Minibinder design against D-alanine--poly(phosphoribitol) ligase subunit 2

Target sequence: MEKLLEILNDIQPDADYETCTTLIDDEVLDSFAILSIVGELEEAFDIEITPVDIVPENFNSAQALWDMVQRLQEA

Starting binder sequence: SLRRGPLPPEVARLIREALRLMRRLRADFAYELVRLAVERGESHQGIAISLEIAIMIVEAKFRRTGEGAGEVRRVRRAAERAVRRLRA

This is the structural model for those sequences.
């Protein structure tokens, strides 16, 4: 979780990742940020993020992103 | 921005053209990203984001080889037009 938050703040430092649940819906994360997050998460956690995973439900909050990472680590 | 529902006919046409070209380019990740967003009935913003990501992926893939430059430009044009209408 701490590593995830470091990645998010490095890519988009202006978001409140403790409280925001609309990172995609409110355009806090743009498409460039999303693609950057995907690459950084894949490298940091040794996972493969695929098109089925890249959905607003998984990217709208730091917790949703963390749940996705943990799920993909278990696959 | 969170509009859902059927895509306007012109947007649907532009997306089909982009998908056809991505398939011809064998840009499978980009193709699936957009196809799944449409099939799942994502919001217009979600579909627009998928199109923008797909453009970046296609351009990165073919920047290294130079192959298919004309088709890559056509993907960008179709996808960008669709995004503008989705966000209008």
């Amino acid at each position: 979780m701490e590593k995830l938050l470091e990645i998010l703040n490095d890519i988009q430092p202006d978001a409140d990742y403790e409280t925001c649940t609309t990172l995609i819906d409110d355009e806090v994360l743009d498409s460039f940020a999303i693609l950057s997050i995907v690459g950084e998460l894949e490298e940091a956690f040794d996972i493969e993020i695929t098109p089925v995973d890249i959905v607003p439900e998984n990217f709208n909050s730091a917790q949703a992103l963390w749940d996705m990472v943990q799920r993909l680590q278990e696959a | 921005s969170l509009r859902r529902g059927p895509l306007p006919p012109e947007v649907a046409r532009l997306i089909r053209e982009a998908l056809r070209l991505m398939r011809r380019l064998r840009a499978d990740f980009a193709y699936e990203l957009v196809r799944l967003a449409v099939e799942r009935g994502e919001s217009h913003q979600g579909i627009a984001i998928s199109l923008e990501i797909a453009i970046m992926i296609v351009e990165a893939k073919f920047r290294r080889t130079g192959e298919g430059a004309g088709e890559v430009r056509r993907v960008r044009r179709a996808a960008e037009r669709a995004v503008r209408r989705l966000r209008a």

Everything said here about structure and binding comes from computational prediction rather than measurement.

Mutant 1. With F29->I + I49->F in the binder, predicted affinity is far lower than that of the starting design. F29, on helix 2, originally rests against target T50, P51 and I54, and I49, on helix 3, against target I34. The mutant cannot be placed reliably on the target. Shrinking one hydrophobic side chain and enlarging another may spoil the fit, but their effects cannot be separated.

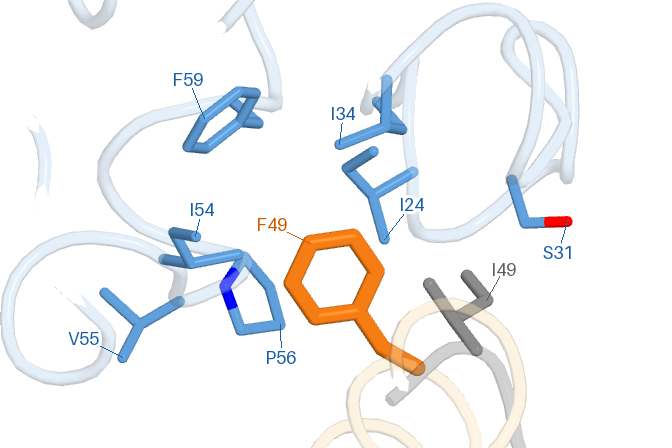
I49->F near target I24, S31, I34 and I54, with the old side chain gray, the new one orange and target residues blue. Here and below, any dashes link polar atoms that lie close in one sampled model; the text follows the consensus of the predictions, so the two can differ.

Mutant 2. Once M56->V is made, the modelled interaction is strengthened. On helix 3, methionine contacts target S31, F32 and L35, while valine keeps just the two hydrophobic partners. Binder Q45 gains a hydrogen bond to the backbone of target I24 and contact with D25, and binder I53 reaches target L35, although binder E52 loses its hydrogen bond to target S31. The gain may come from this resettling of the helix. V56 is carried forward.

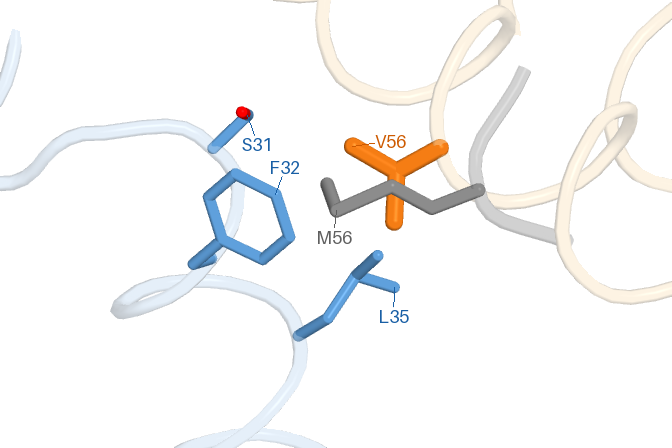
M56->V with target S31, F32 and L35.

Mutant 3. R40->A + V58->A is a large predicted loss for binding, leaving no dependable model of the complex. R40, on helix 2, only grazes target P51, V52 and V55, and V58, on helix 3, has no consistent target contact. So little contact does not explain the result, though either side chain might support the binder's own fold.

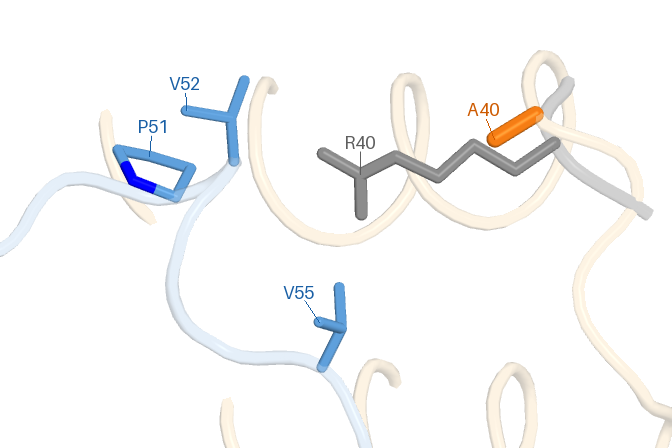
R40->A with target P51, V52 and V55.

Mutant 4. Against the target, Q45->Y is predicted to perform worse than the best design so far. Tyrosine, on helix 3, still contacts target E27, but gives up D25 and hydrogen bonds to the backbone of target L29 instead of I24. Binder E52 regains its bond to target S31, while binder V56 and I57 lose target F32 and L35, respectively. The slimmer, flexible glutamine probably suits this loop better than a rigid ring does.

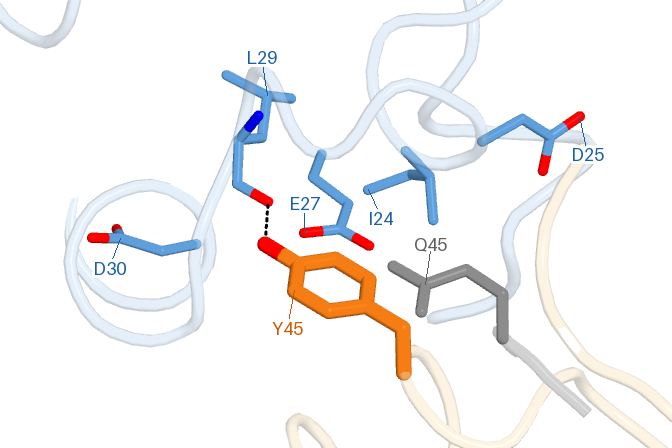
Q45->Y with target I24, D25, E27 and L29.

Mutant 5. The L2->M + E52->R mutant has a much lower computed affinity than the best design so far, and its position on the target is uncertain. L2, in the N-terminal loop, had lain against target D25, and E52, on helix 3, had brushed target S31. Arginine adds length and reverses the charge beside that serine, which may be disruptive, but neither replacement is tested alone.

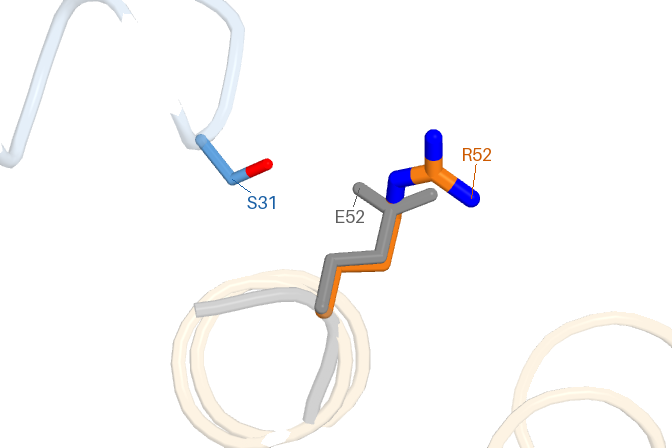
E52->R with target S31.

Mutant 6. Once L36->V + R40->Q is made on helix 2, the predicted interaction is severely undermined. Leucine spans target P51 and V52, whereas valine reaches only V52. Of arginine's faint contacts with target P51, V52 and V55, glutamine retains only the last. Binder E42 picks up target V55, and binder I49 shifts from target I34 to I24. The two shorter side chains plausibly leave the patch around target P51 poorly covered.

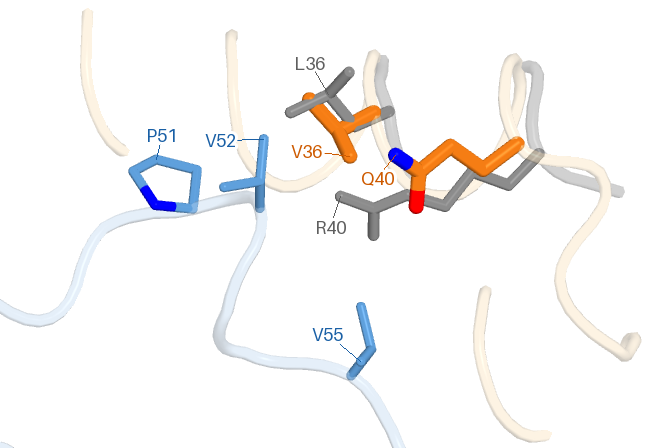
L36->V + R40->Q with target P51, V52 and V55.

Mutant 7. E42->L + I49->M is a major loss for modelled binding, and no trustworthy complex emerges. E42, in the loop before helix 3, had only skimmed target V55 and P56, while I49 sat against target D30 and I34. Methionine is still hydrophobic but lacks isoleucine's branched shape. That could matter, as could removing the loop's charge.

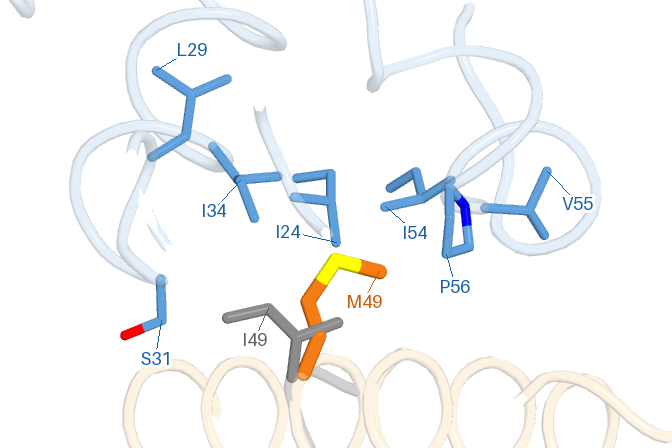
I49->M with target I24, S31, I34 and I54.

Mutant 8. R87->N is expected to perform far worse than the best design so far. R87, on helix 4, forms a salt bridge with target E27, which the short, neutral asparagine cannot reproduce. The mutant has no well-defined binding position, suggesting that this charge pair helps to orient the binder.

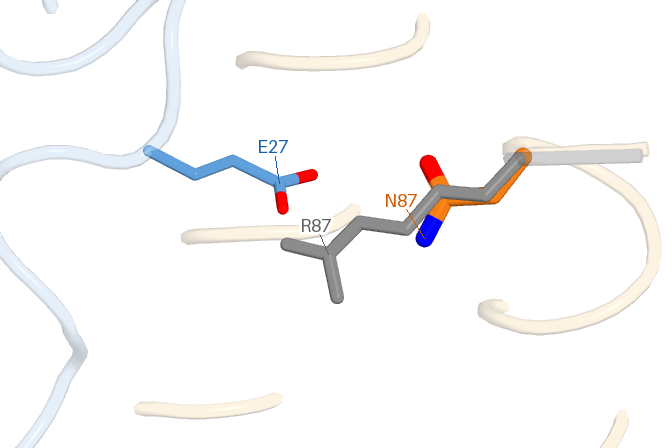
R87->N with target E27.

Mutant 9. For I49->T, predicted affinity is much lower than that of the best design so far, again without a reliable placement. Threonine keeps the branching but offers a smaller, polar side chain where isoleucine met target D30 and I34. With mutants 1 and 7, both double replacements, this suggests that the position needs hydrophobicity as well as a particular shape.

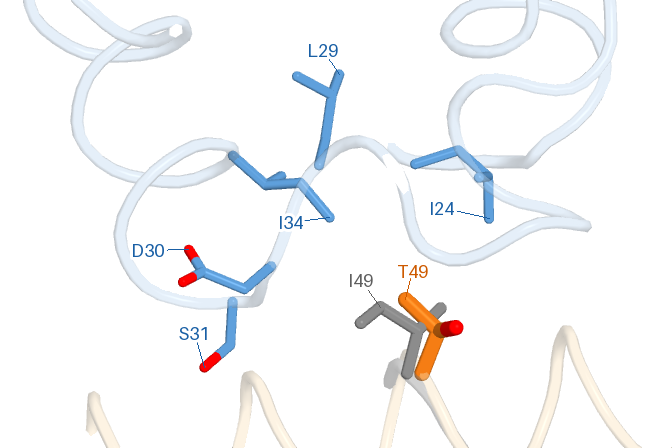
I49->T with target I24, D30, S31 and I34.

Mutant 10. Once G46->W is made, the computed interaction is greatly strengthened. Glycine, on helix 3, hardly reaches target P56, whereas tryptophan contacts target I24, I34, I54, V55 and P56. Its broad ring apparently fills a hydrophobic hollow that was left empty. Binder E52 also recovers its hydrogen bond to target S31. Binder Q45, I49 and V56 lose contact with target D25, I34 and F32, respectively, evidently an affordable price. W46 is carried forward with V56.

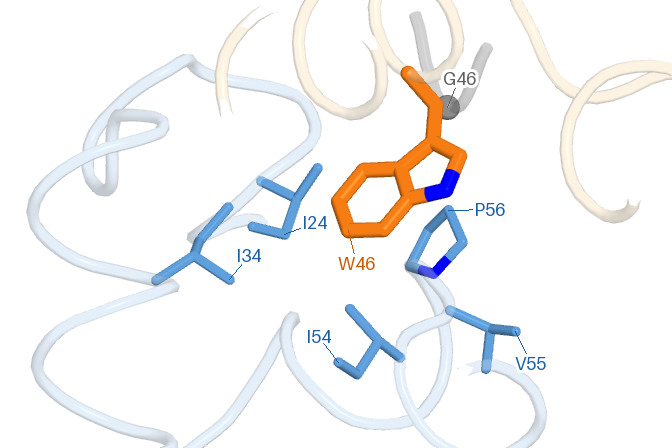
G46->W with target I24, I34, I54, V55 and P56.

Mutant 11. E32->D + V56->A is roughly binding-neutral in the prediction. On helix 2, aspartate contacts target P51 just as glutamate does. On helix 3, alanine keeps only a trace of valine's contact with target L35. With W46 present, the interface seems to tolerate both shorter side chains, but neither is adopted.

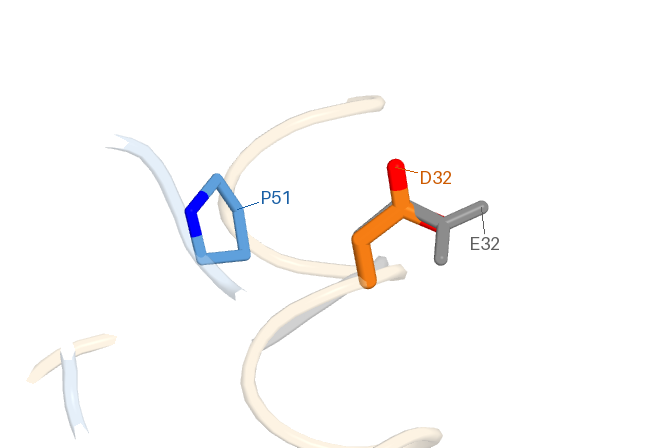
E32->D with target P51.

Mutant 12. S1->G is predicted to perform about on par with the best design so far, and is not kept. The N-terminal serine makes only a glancing contact with target E27, and glycine makes no lasting one. That contact appears dispensable.

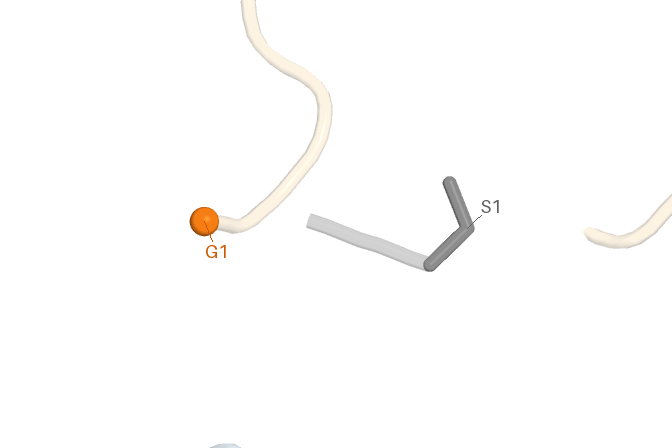
S1->G, with the old binder overlaid on the new pose and no target residue close enough to draw.

Mutant 13. The L33->Y mutant's modelled affinity is far below that of the best design so far. Both side chains, on helix 2, contact target P51 and I54, so the partners alone do not explain the drop. A larger ring bearing a hydroxyl may fit badly against this nonpolar surface.

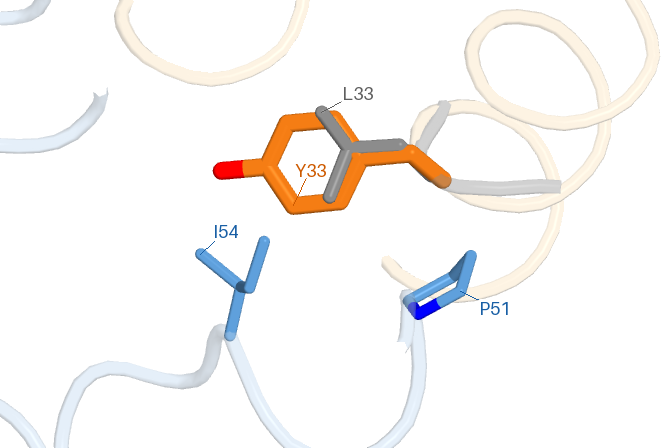
L33->Y with target P51 and I54.

Mutant 14. Once L36->W is made, the predicted interaction is undermined. Tryptophan keeps target V52 but loses P51, as valine did in mutant 6. Since a larger and a smaller side chain both miss the proline, leucine seems to have the shape needed to span the pair.

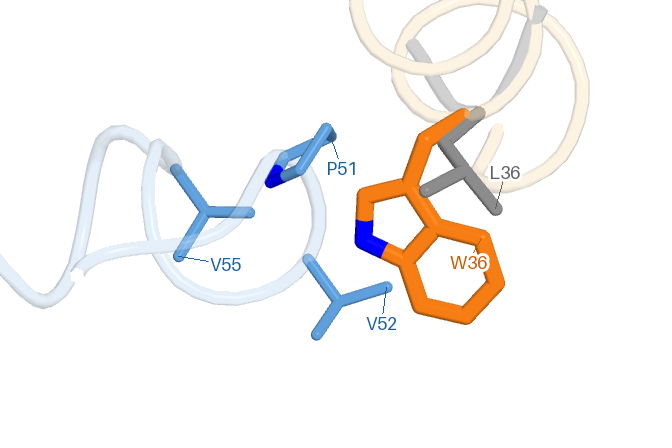
L36->W with target P51, V52 and V55.

Mutant 15. S1->T is a loss for computed binding. Threonine drops serine's faint contact with target E27, but glycine did so at no apparent cost, so the contacts leave this result unexplained.

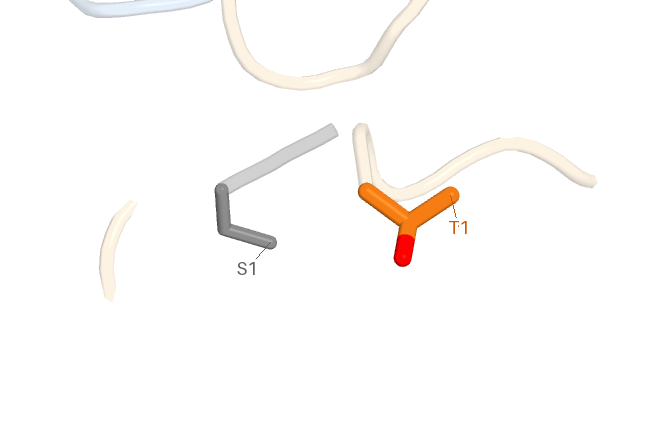
S1->T, with the old binder overlaid on the new pose and no target residue near enough to show.

Mutant 16. G70->E is expected to perform much like the best design so far. Neither residue, on helix 4, engages the target consistently, so the added charge probably has little to act on. Glycine stays.

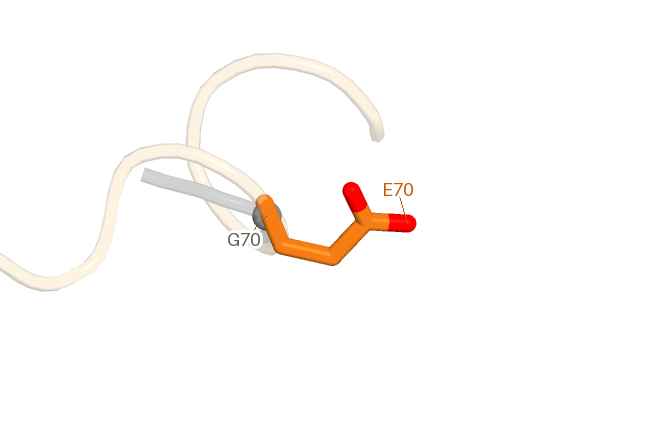
G70->E, with no target residue within drawing range.

Mutant 17. With L2->I + E52->F, predicted affinity is far lower than that of the best design so far. Isoleucine loses leucine's contact with target D25. Phenylalanine cannot make glutamate's hydrogen bond to target S31 and scarcely meets that residue. New hydrogen bonds, from binder Q45 to the backbone of target D25 and from the backbone of binder I49 to target S31, do not compensate. As in mutant 5, either position could be responsible.

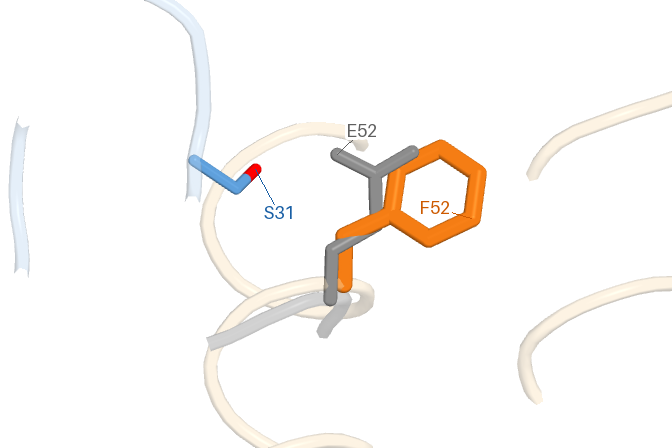
E52->F with target S31.

Mutant 18. Once H44->Y + V56->L is made on helix 3, the modelled interaction is strengthened. Position 44 has no regular target contact before or after. Leucine contacts both target F32 and L35, where valine now reached only L35. Binder Q45 moves its hydrogen bond from the backbone of target I24 to that of D25, and binder I49 loses contact with target S31. Fuller coverage of the hydrophobic pair is a plausible reason, but an indirect effect of Y44 cannot be excluded. Both replacements are kept.

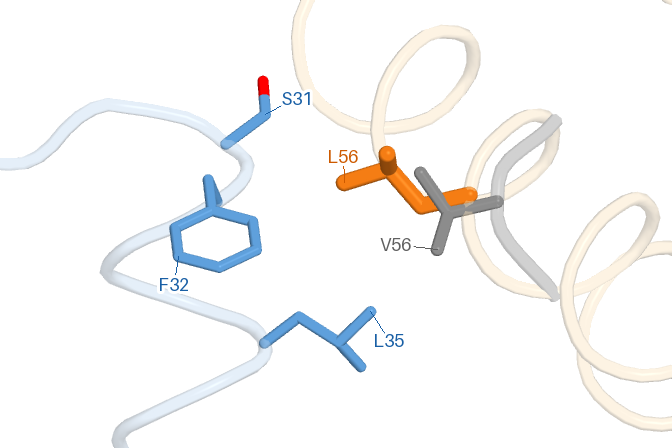
V56->L with target S31, F32 and L35.

Mutant 18 is the best design overall, differing from the start by H44->Y + G46->W + M56->L. It is predicted to bind far better than the starting design, with a confidently modelled interface.

Final binder sequence: SLRRGPLPPEVARLIREALRLMRRLRADFAYELVRLAVERGESYQWIAISLEIAILIVEAKFRRTGEGAGEVRRVRRAAERAVRRLRA

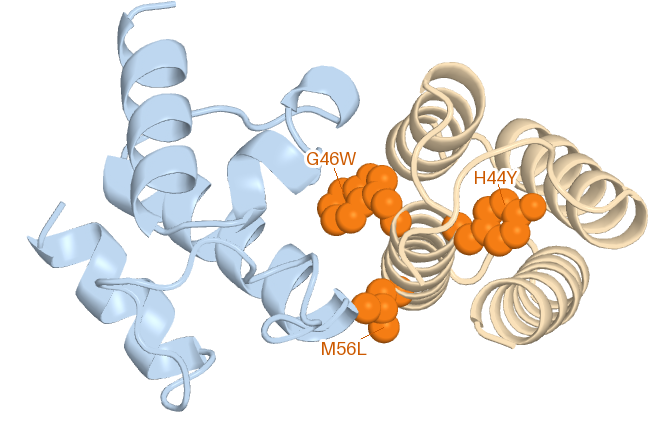
The final complex, with the target pale blue, the binder pale orange and side chains that differ from the start as orange spheres.

The predictions favor a hydrophobic interface centred on a large aromatic side chain, binder W46, among target I24, I34, I54, V55 and P56. On helix 2, binder F29, L33 and L36 cover the target surface from T50 to I54, with leucine preferred at 33 and 36. On helix 3, binder I53, L56 and I57 cover target S31, F32, I34 and L35. Position 56 accepts several nonpolar side chains, and size alone does not predict their order. Isoleucine is favored at 49, although its alternatives were tried only before W46 was introduced.

Around these, the predictions favor polar partners: binder R87 for a salt bridge with target E27, Q45 for hydrogen bonds to target E27 and the D25 backbone, E52 for target S31, and R40 for the target V52 backbone. Support for E52 and R40, and for L2 against target D25, comes from their contacts and from double replacements only.

The predictions argue against tyrosine at binder positions 33 and 45, tryptophan at 36, threonine at 1 and 49, and removing the charge at 87. Added bulk appears to pay where the target leaves hydrophobic space open, and to cost where an existing side chain already fits.